# Building a Minibinder Against Dnd System-Associated Protein 4

The target is Dnd system-associated protein 4 from Methanosarcinaceae.

Target sequence: MAVFTDDKYRIKRSKIYEDAMKDLINAQILKTYRDILVLSAAIGYANNRFRPIDKPAADGVLMQFFKSDDKNMMDLLAFIKTKDPTILFTADKYQYFEGYANGGFSILLKILDFVDMEDYASSVNRKETLISLYAHLITGDYVFDDDDFFE

Starting design, a 68-residue minibinder: MSEEEYDEFIEELKLIAYALIQLDAAKKNLPKEFYKKIIEKKMKRAEKSPVFADLFYEILEKLYEEAD

Predicted structure:
Amino acid sequence: MAVFTDDKYRIKRSKIYEDAMKDLINAQILKTYRDILVLSAAIGYANNRFRPIDKPAADGVLMQFFKSDDKNMMDLLAFIKTKDPTILFTADKYQYFEGYANGGFSILLKILDFVDMEDYASSVNRKETLISLYAHLITGDYVFDDDDFFE
Amino acid sequence: MSEEEYDEFIEELKLIAYALIQLDAAKKNLPKEFYKKIIEKKMKRAEKSPVFADLFYEILEKLYEEAD
Repeated sequence: MAVFTDDKYRIKRSKIYEDAMKDLINAQILKTYRDILVLSAAIGYANNRFRPIDKPAADGVLMQFFKSDDKNMMDLLAFIKTKDPTILFTADKYQYFEGYANGGFSILLKILDFVDMEDYASSVNRKETLISLYAHLITGDYVFDDDDFFE
Repeated sequence: MSEEEYDEFIEELKLIAYALIQLDAAKKNLPKEFYKKIIEKKMKRAEKSPVFADLFYEILEKLYEEAD
């Protein structure tokens, strides 16, 4: 359980990714922004890719939609990044989750460009495909050119 | 796969994501005795969930390679 939670805080996502995230939801690959952000933050952490949000999308994801383990992850990422336990008592901690999620989503998006999303959404093997994809992403086995992340 | 099964699968992926971060942080910051306790707890969950087990052991393999 997180030490402090700002229930009024809205987790930001980058405006440049708004359409891509909506496409994932429409294709039923990941059904909520919460799931997209949590899985993306782990990818960003695993691949050492932290990207502060420049322009946030119009609405963020309200804190109450996140599960207890999600909030614990936010605390852990903030502490890992800052080495400062006092950050955990302020809403300033959430920017680190946001940055890892933003950086990680760029990686997720690049790998999904190699997967036909309509075939994926209708596939009877959705679970196995997502397991294989996610395993590659969180082990850091996928190499990106830095230029790919600004597309 | 039913929608319920898929939803539960996504929740397991999130738990695995959290386990990655916990283990990596513990490995870098804590003595081996405390890191082993985290591993034991996650192994018990892996016995109950094939989804968790599939990815958890890949995470452990990566962390052991980095320890070399």

Every structure and outcome described here is computed, taken from predicted complexes judged at the binding interface, and none has been measured.

1. The first design carries two mutations in helix 1 of the binder, Lys14 to Asp and Ile21 to Gln. Lys14 forms a salt bridge with target Asp35 and lies against Val38 and Leu39, though it is also close to the like charge of target Arg34. Ile21 sits among target Ala42, Tyr45, Met73, Leu76 and Leu77. Together the mutations are expected to hurt badly, and the starting design remains the best design so far. The complex is no longer predicted with confidence, so there are no new contacts to read. A likely reason is that Asp14 brings a negative charge towards Asp35 while Gln21 puts a polar group among nonpolar side chains.

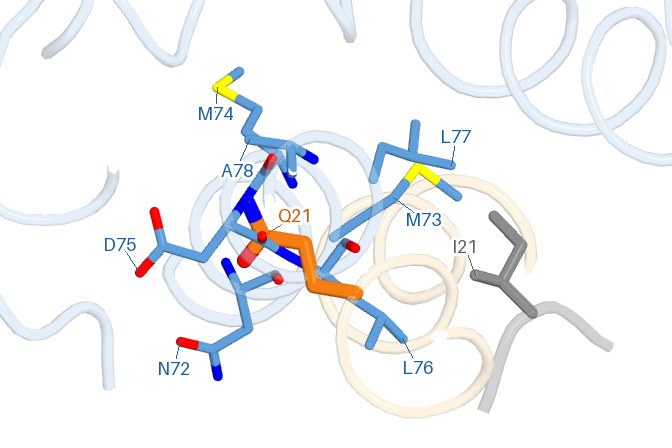
Ile21 to Gln, with the old side chain in gray, the new one in orange and target residues including Met73, Leu76 and Leu77 in blue, laid onto the earlier design's pose. In every panel, a dashed line is a polar contact in that particular model; the text follows the consensus of the predictions, so the two can differ.

2. The next design has one mutation, Phe34 to Glu, in helix 2 of the binder. Phe34 has no steady contact with the target. Computed binding goes up, and Glu34 is carried forward into the best design so far. Glu34 has no steady target contact either, so the contacts do not explain the gain.

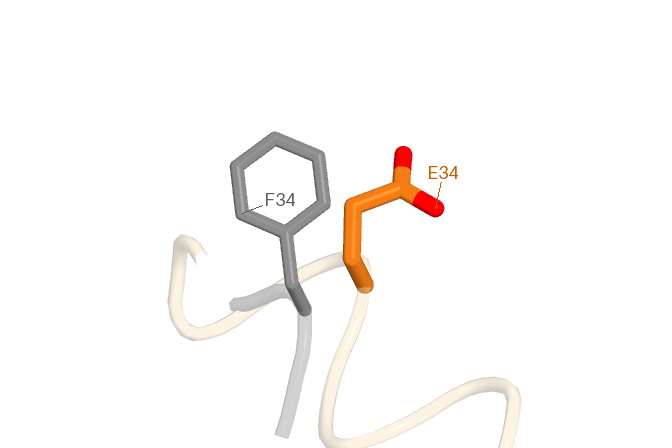
Phe34 to Glu in helix 2 of the binder, with no target residue close enough to be drawn.

3. Two helix 1 mutations come together here, Tyr18 to Asn and Ile21 to Lys. Tyr18 lies against target Asp69, Asn72, Met73 and Leu76, and Ile21 fills the neighboring nonpolar patch around Tyr45, Met73 and Leu77. The pair is strongly disfavored by the calculation and is dropped. Again the predicted complex is too uncertain to give contacts. The probable cause is the loss of an aromatic ring and a greasy side chain, with a charge placed in nonpolar surroundings, but the two effects cannot be separated.

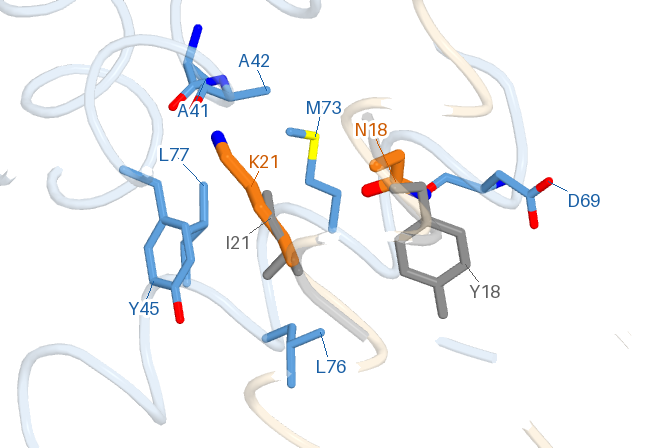
Tyr18 to Asn and Ile21 to Lys, laid onto the earlier design's pose, near target Ala42, Tyr45, Asp69, Met73 and Leu76.

4. This design pairs Ile10 to Lys with Lys14 to Ile, still in helix 1. Ile10 rests on target Leu30 and Asp35, while Lys14 makes the salt bridge with Asp35 and covers Val38 and Leu39. Predicted affinity is lower, and neither mutation is kept. Lys10 now makes the salt bridge with Asp35 and sits near Arg34, but no longer reaches Leu30; Ile14 keeps only Val38 and Leu39. The charge pairing seems to have been moved rather than added, at the cost of some nonpolar contact.

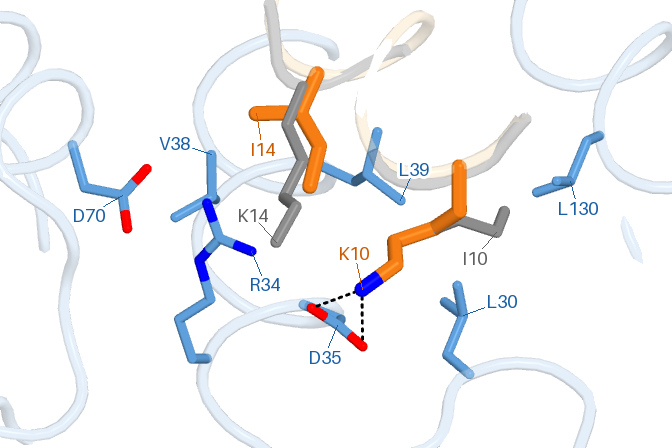
Ile10 to Lys and Lys14 to Ile, near target Leu30, Arg34, Asp35, Val38 and Leu39.

5. Tyr6 to Val and Lys14 to His are combined next. The side chain of Tyr6 hydrogen-bonds to the backbone of target Ile29 and lies against Ile29, Lys127 and Ile131; Lys14 has its salt bridge with Asp35. The design is predicted to weaken binding, and the best design so far stands. Val6 has no steady target contact, whereas His14 keeps its neighbors and hydrogen-bonds to Asp35. Valine is smaller than tyrosine and has no hydroxyl, which may account for the empty space at position 6, although the share of each mutation in the result is unknown.

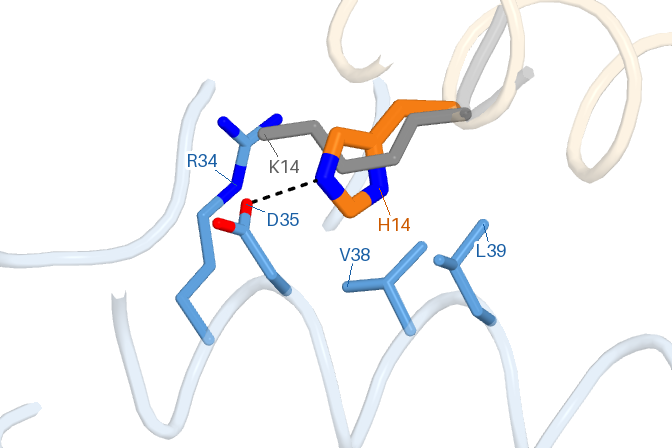
Lys14 to His, near target Arg34, Asp35, Val38 and Leu39.

6. Position 6 is now tested alone, with Tyr6 to Glu. The tyrosine still has its hydrogen bond to the backbone of target Ile29 and its contacts with Ile29, Lys127 and Ile131. The mutation is expected to hurt, and Tyr6 stays. Glu6 forms salt bridges with target Lys31 and Arg126, yet gives up all of the tyrosine's earlier contacts. It appears that new charge pairs do not make up for the lost aromatic side chain.

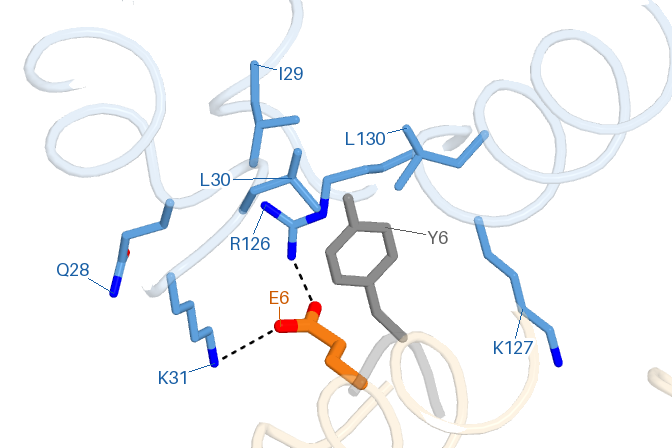
Tyr6 to Glu, near target Ile29, Lys31, Arg126, Lys127 and Leu130.

7. Ala25 to Arg, in helix 1, is joined by Lys62 to Glu, in helix 3. Ala25 touches target Ile80; Lys62 has no steady target contact. Computed binding goes down sharply, and both mutations are left behind. The complex is not predicted with confidence, so nothing can be said of new contacts. Arginine is much larger than alanine and charged, which may suit the spot beside Ile80 poorly, but the pair does not show which mutation matters.

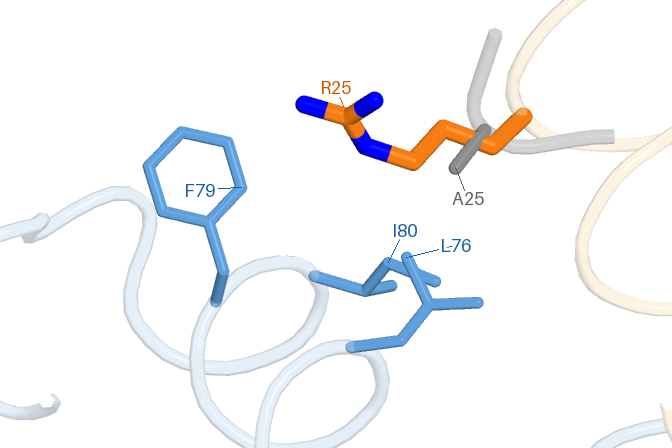
Ala25 to Arg, near target Leu76, Phe79 and Ile80.

8. Tyr18 to His is a single mutation. Tyr18 spans target Asp69, Asn72, Met73 and Leu76. The change is disfavored by the calculation, and the tyrosine is retained. His18 touches Asp69, Asp70 and Met73 and hydrogen-bonds to Asp70, but loses Asn72 and Leu76. The smaller ring probably covers less of the surface, and the added hydrogen bond does not compensate.

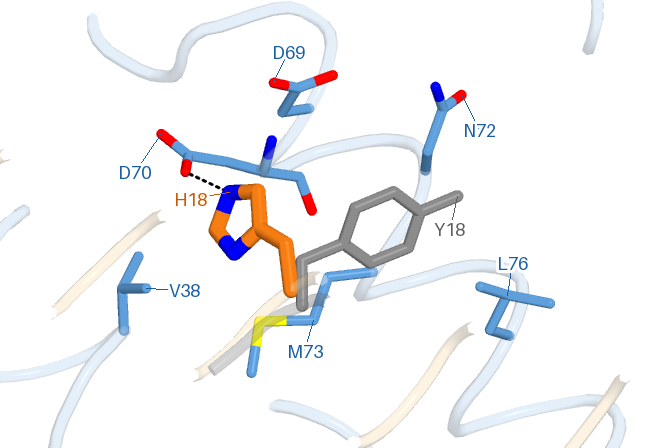
Tyr18 to His, near target Asp69, Asp70, Asn72, Met73 and Leu76.

9. Two conservative mutations come next, Asp7 to Glu and Ile21 to Val. Asp7 has a salt bridge with target Lys31, and Ile21 nestles among Ala42, Tyr45, Met73, Leu76 and Leu77. The pair is predicted to strengthen binding, and both mutations are carried forward. Glu7 keeps the salt bridge, and Val21 keeps every neighbor except Ala42. Nearby, Tyr18 gains a hydrogen bond to Asp70 and contact with Val38, while losing Asn72. Charge and nonpolar character are both preserved, which fits the result, though the contacts do not say which mutation helps.

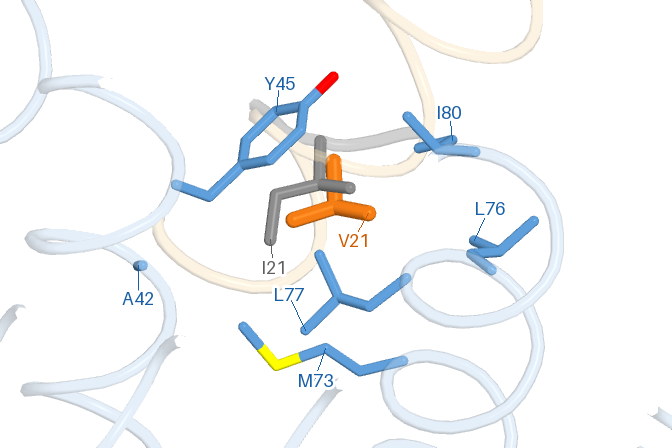
Ile21 to Val, near target Ala42, Tyr45, Met73, Leu76 and Leu77.

10. Phe9 to Met and Lys14 to Arg are made together. Phe9 touches only target Ile131, and Lys14 still has its salt bridge with Asp35 and its contacts with Val38 and Leu39. The pair is strongly favored by the calculation, and Met9 and Arg14 both join the best design so far. Met9 reaches Lys127, Leu130 and Ile131. Arg14 forms its salt bridge with Asp70 instead of Asp35 and lies along Arg34 and Val38, despite the like charge of Arg34. Tyr6 moves its hydrogen bond from the backbone of Ile29 to that of Lys31. The wider nonpolar contact and the new charge pairing may both contribute; the design does not separate them.

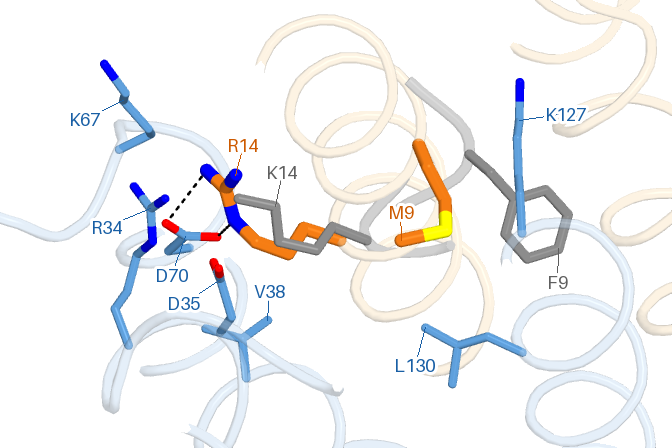
Phe9 to Met and Lys14 to Arg, near target Arg34, Val38, Asp70, Lys127 and Leu130.

11. Arg14 to Phe is tried alone. Arg14 has its salt bridge with target Asp70 and its contacts with Arg34 and Val38. Predicted affinity is much lower, and Arg14 remains. Phe14 touches Arg34, Asp35, Val38 and Leu39, which is more residues than before, but it has no charge to pair with Asp70. Ile10, Leu15 and Ala17 each lose a contact as well. The missing salt bridge is a plausible reason.

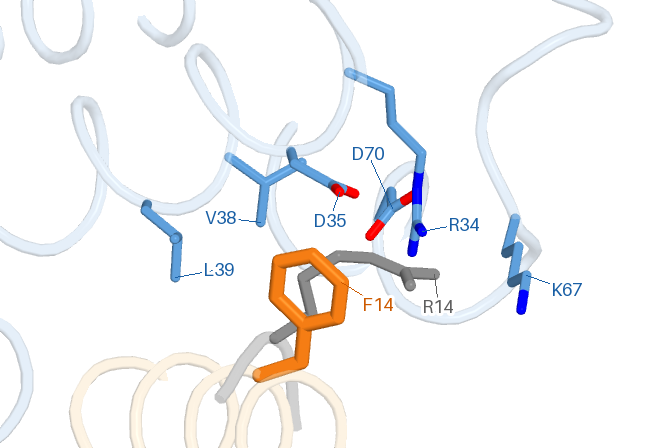
Arg14 to Phe, near target Arg34, Asp35, Val38, Leu39 and Asp70.

12. Arg14 to His is paired with Leu55 to Asp in helix 3. Arg14 holds Asp70, and Leu55 lies against target Ala135. The design is expected to hurt, so neither mutation is adopted. His14 hydrogen-bonds to Asp35 and no longer pairs with Asp70; Asp55 touches Tyr134 instead of Ala135. Glu3 and Glu5 of the binder gain salt bridges with Arg126 and Lys127, evidently without offsetting the losses. The calculation does not divide the blame between the two positions.

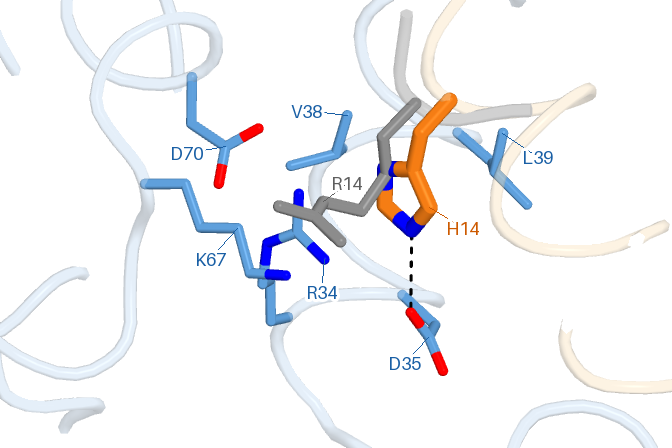
Arg14 to His, near target Arg34, Asp35, Val38, Leu39 and Asp70.

13. Ser2 to Asp, in the loop at the start of the binder, accompanies Tyr18 to Gln. Ser2 has no steady target contact, while Tyr18 covers Asp69, Asn72, Met73 and Leu76. Computed binding falls a long way, and the best design so far is unchanged. The binder shifts on the target. Gln18 hydrogen-bonds to Asp70 and touches Val38, Asp69 and Met73, but not Asn72 or Leu76; Asp2 still touches nothing steadily. Loss of the aromatic ring is the likelier cause, though Asp2 cannot be ruled out.

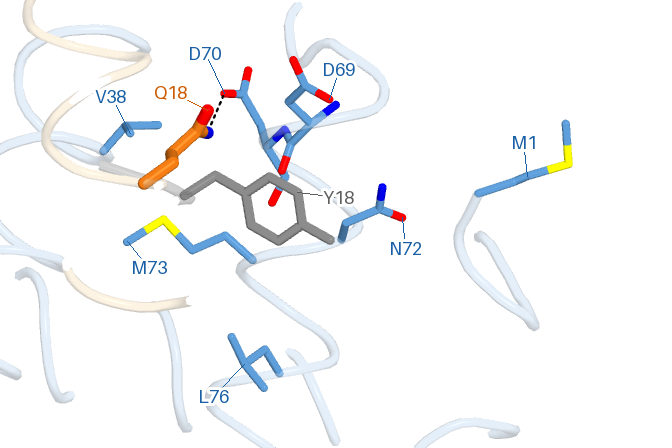
Tyr18 to Gln, near target Val38, Asp69, Asp70, Met73 and Leu76.

14. Met9 to Leu and Arg14 to Val form the next pair. Met9 touches target Lys127, Leu130 and Ile131, and Arg14 pairs with Asp70. The design is predicted to weaken binding and is set aside. Leu9 meets the same three residues as methionine did. Val14 touches Arg34, Val38 and Leu39 but, being uncharged, cannot keep the salt bridge, which is a plausible source of the loss.

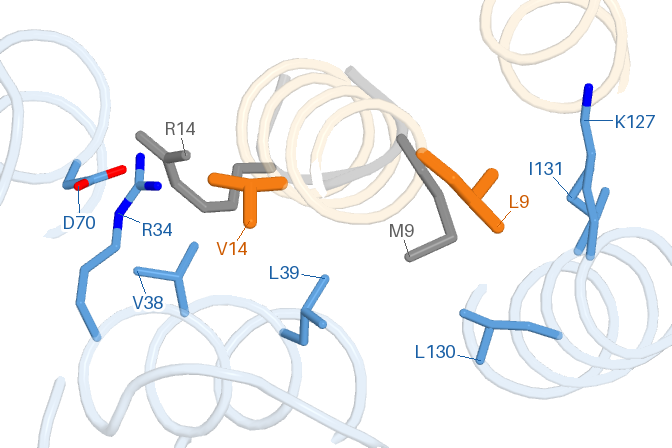
Met9 to Leu and Arg14 to Val, near target Val38, Asp70, Lys127, Leu130 and Ile131.

15. Tyr18 to His is examined again, now with Met9 and Arg14 in place. The tyrosine has the same four neighbors, Asp69, Asn72, Met73 and Leu76. The mutation is strongly disfavored by the calculation, and Tyr18 stays. His18 hydrogen-bonds to Asp69 and Asp70, yet Asn72 and Leu76 are lost and the binder shifts. As before, polar contacts seem a poor exchange for the larger aromatic side chain.

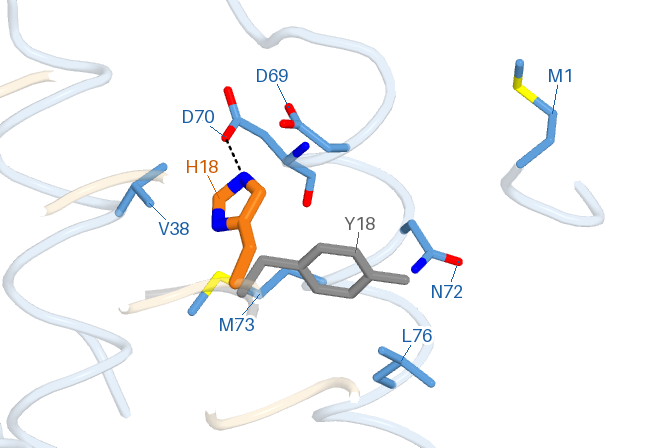
Tyr18 to His in the later design, near target Asp69, Asp70, Asn72, Met73 and Leu76.

16. Arg14 to Phe appears here with Leu20 to Ile. Arg14 pairs with target Asp70; Leu20 touches Ala42 and Ala46. Together they are expected to hurt greatly, and both are rejected. Phe14 again gathers Arg34, Asp35, Val38 and Leu39 without the salt bridge, and Ile20 trades Ala42 for Leu137. The lost charge pairing is a reasonable explanation, while the effect of Ile20 remains unclear.

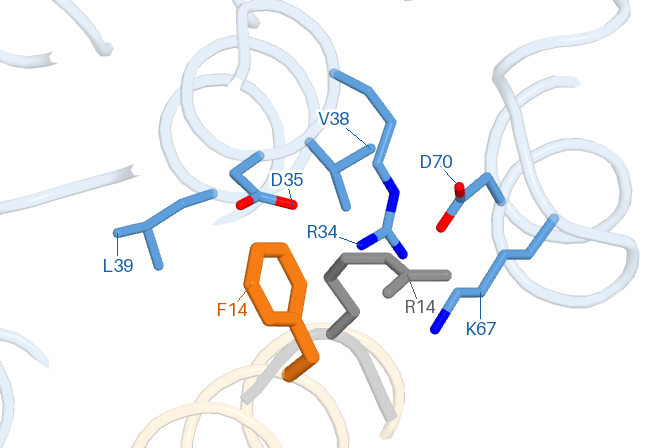
Arg14 to Phe, made together with Leu20 to Ile, near target Arg34, Asp35, Val38, Leu39 and Asp70.

17. This design joins Arg14 to Phe with Arg45 to Tyr in helix 2. Arg14 has its salt bridge with Asp70, and Arg45 has no steady target contact. Predicted affinity drops heavily, and the mutations are not carried forward. Phe14 touches Arg34, Asp35 and Val38, Tyr45 of the binder touches nothing steadily, and the binder shifts. Losing the charge at position 14 may again be responsible, but the contacts say nothing about position 45.

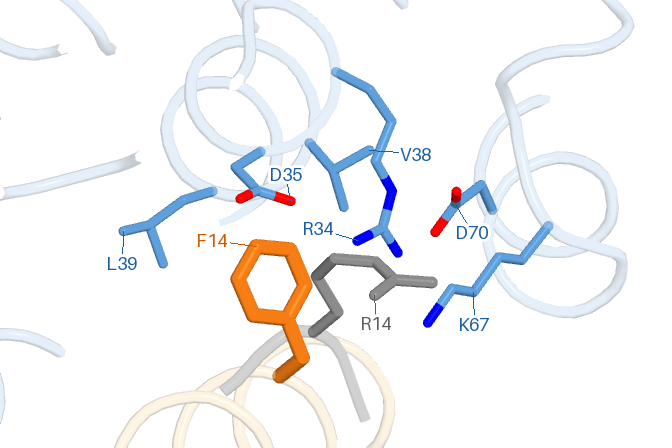
Arg14 to Phe, made together with Arg45 to Tyr, near target Arg34, Asp35, Val38, Leu39 and Asp70.

18. Leu15 to Tyr, in helix 1, is combined with Lys62 to Glu, in helix 3. Leu15 lies against target Asp69, and Lys62 against Thr139. The pair is predicted to weaken binding severely, and the best design so far keeps Leu15 and Lys62. Tyr15 has only a marginal contact with Asp69, and Glu62 has none that is steady. Tyrosine's greater bulk may fit poorly at position 15, but the two changes are not separated.

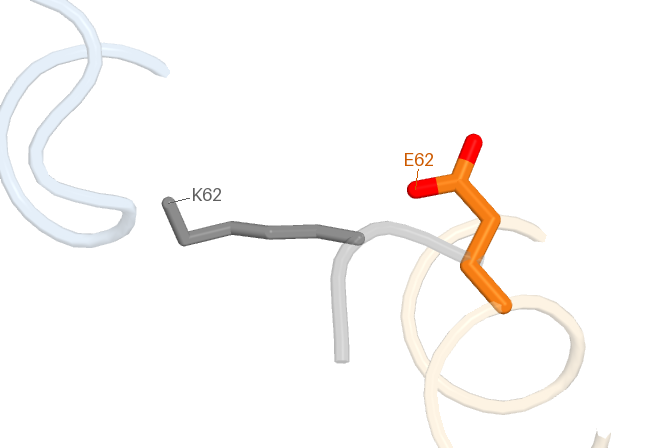
Lys62 to Glu, with the old binder laid onto the new pose and no target residue close enough to be drawn.

The best design overall is the one from paragraph 10. It carries Glu7, Met9, Arg14, Val21 and Glu34, and its computed binding is far better than that of the starting design.

Final design: MSEEEYEEMIEELRLIAYALVQLDAAKKNLPKEEYKKIIEKKMKRAEKSPVFADLFYEILEKLYEEAD

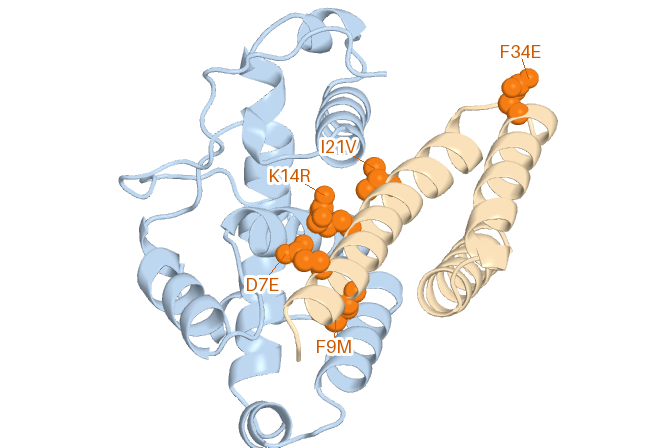
The whole final complex, with the target in pale blue, the binder in pale orange and the side chains that differ from the start as orange spheres.

What this target wants, as far as the predictions show, is a first helix that combines nonpolar contact with well-placed charge. Position 18 favors tyrosine against Asp69, Asn72, Met73 and Leu76: histidine is disfavored alone in two backgrounds, and asparagine and glutamine fail in pairs. Position 21 favors a branched nonpolar side chain, valine or isoleucine, while glutamine and lysine appear only in failing pairs. Position 6 favors tyrosine; glutamate alone is worse, and valine is worse in a pair.

Position 14 favors a positive charge. Arginine, paired with Asp70, belongs to the best design, and replacing it with phenylalanine alone costs a great deal, even though phenylalanine touches more residues. Histidine and valine there also fare worse, but only alongside other mutations. Position 9 suits methionine against Lys127, Leu130 and Ile131, though its benefit is not separated from that of Arg14. At position 7, an acid facing Lys31 is kept in every design.

The predictions give less certain reasons to keep a small residue at position 25, leucine at 15, 20 and 55, and lysine at 62, since changes there were tested only in pairs. The habits to avoid are putting polar or charged groups into the nonpolar patch around Met73 and Leu76, and giving up a salt bridge or a broad aromatic contact merely to gain a new hydrogen bond or a longer list of neighbors.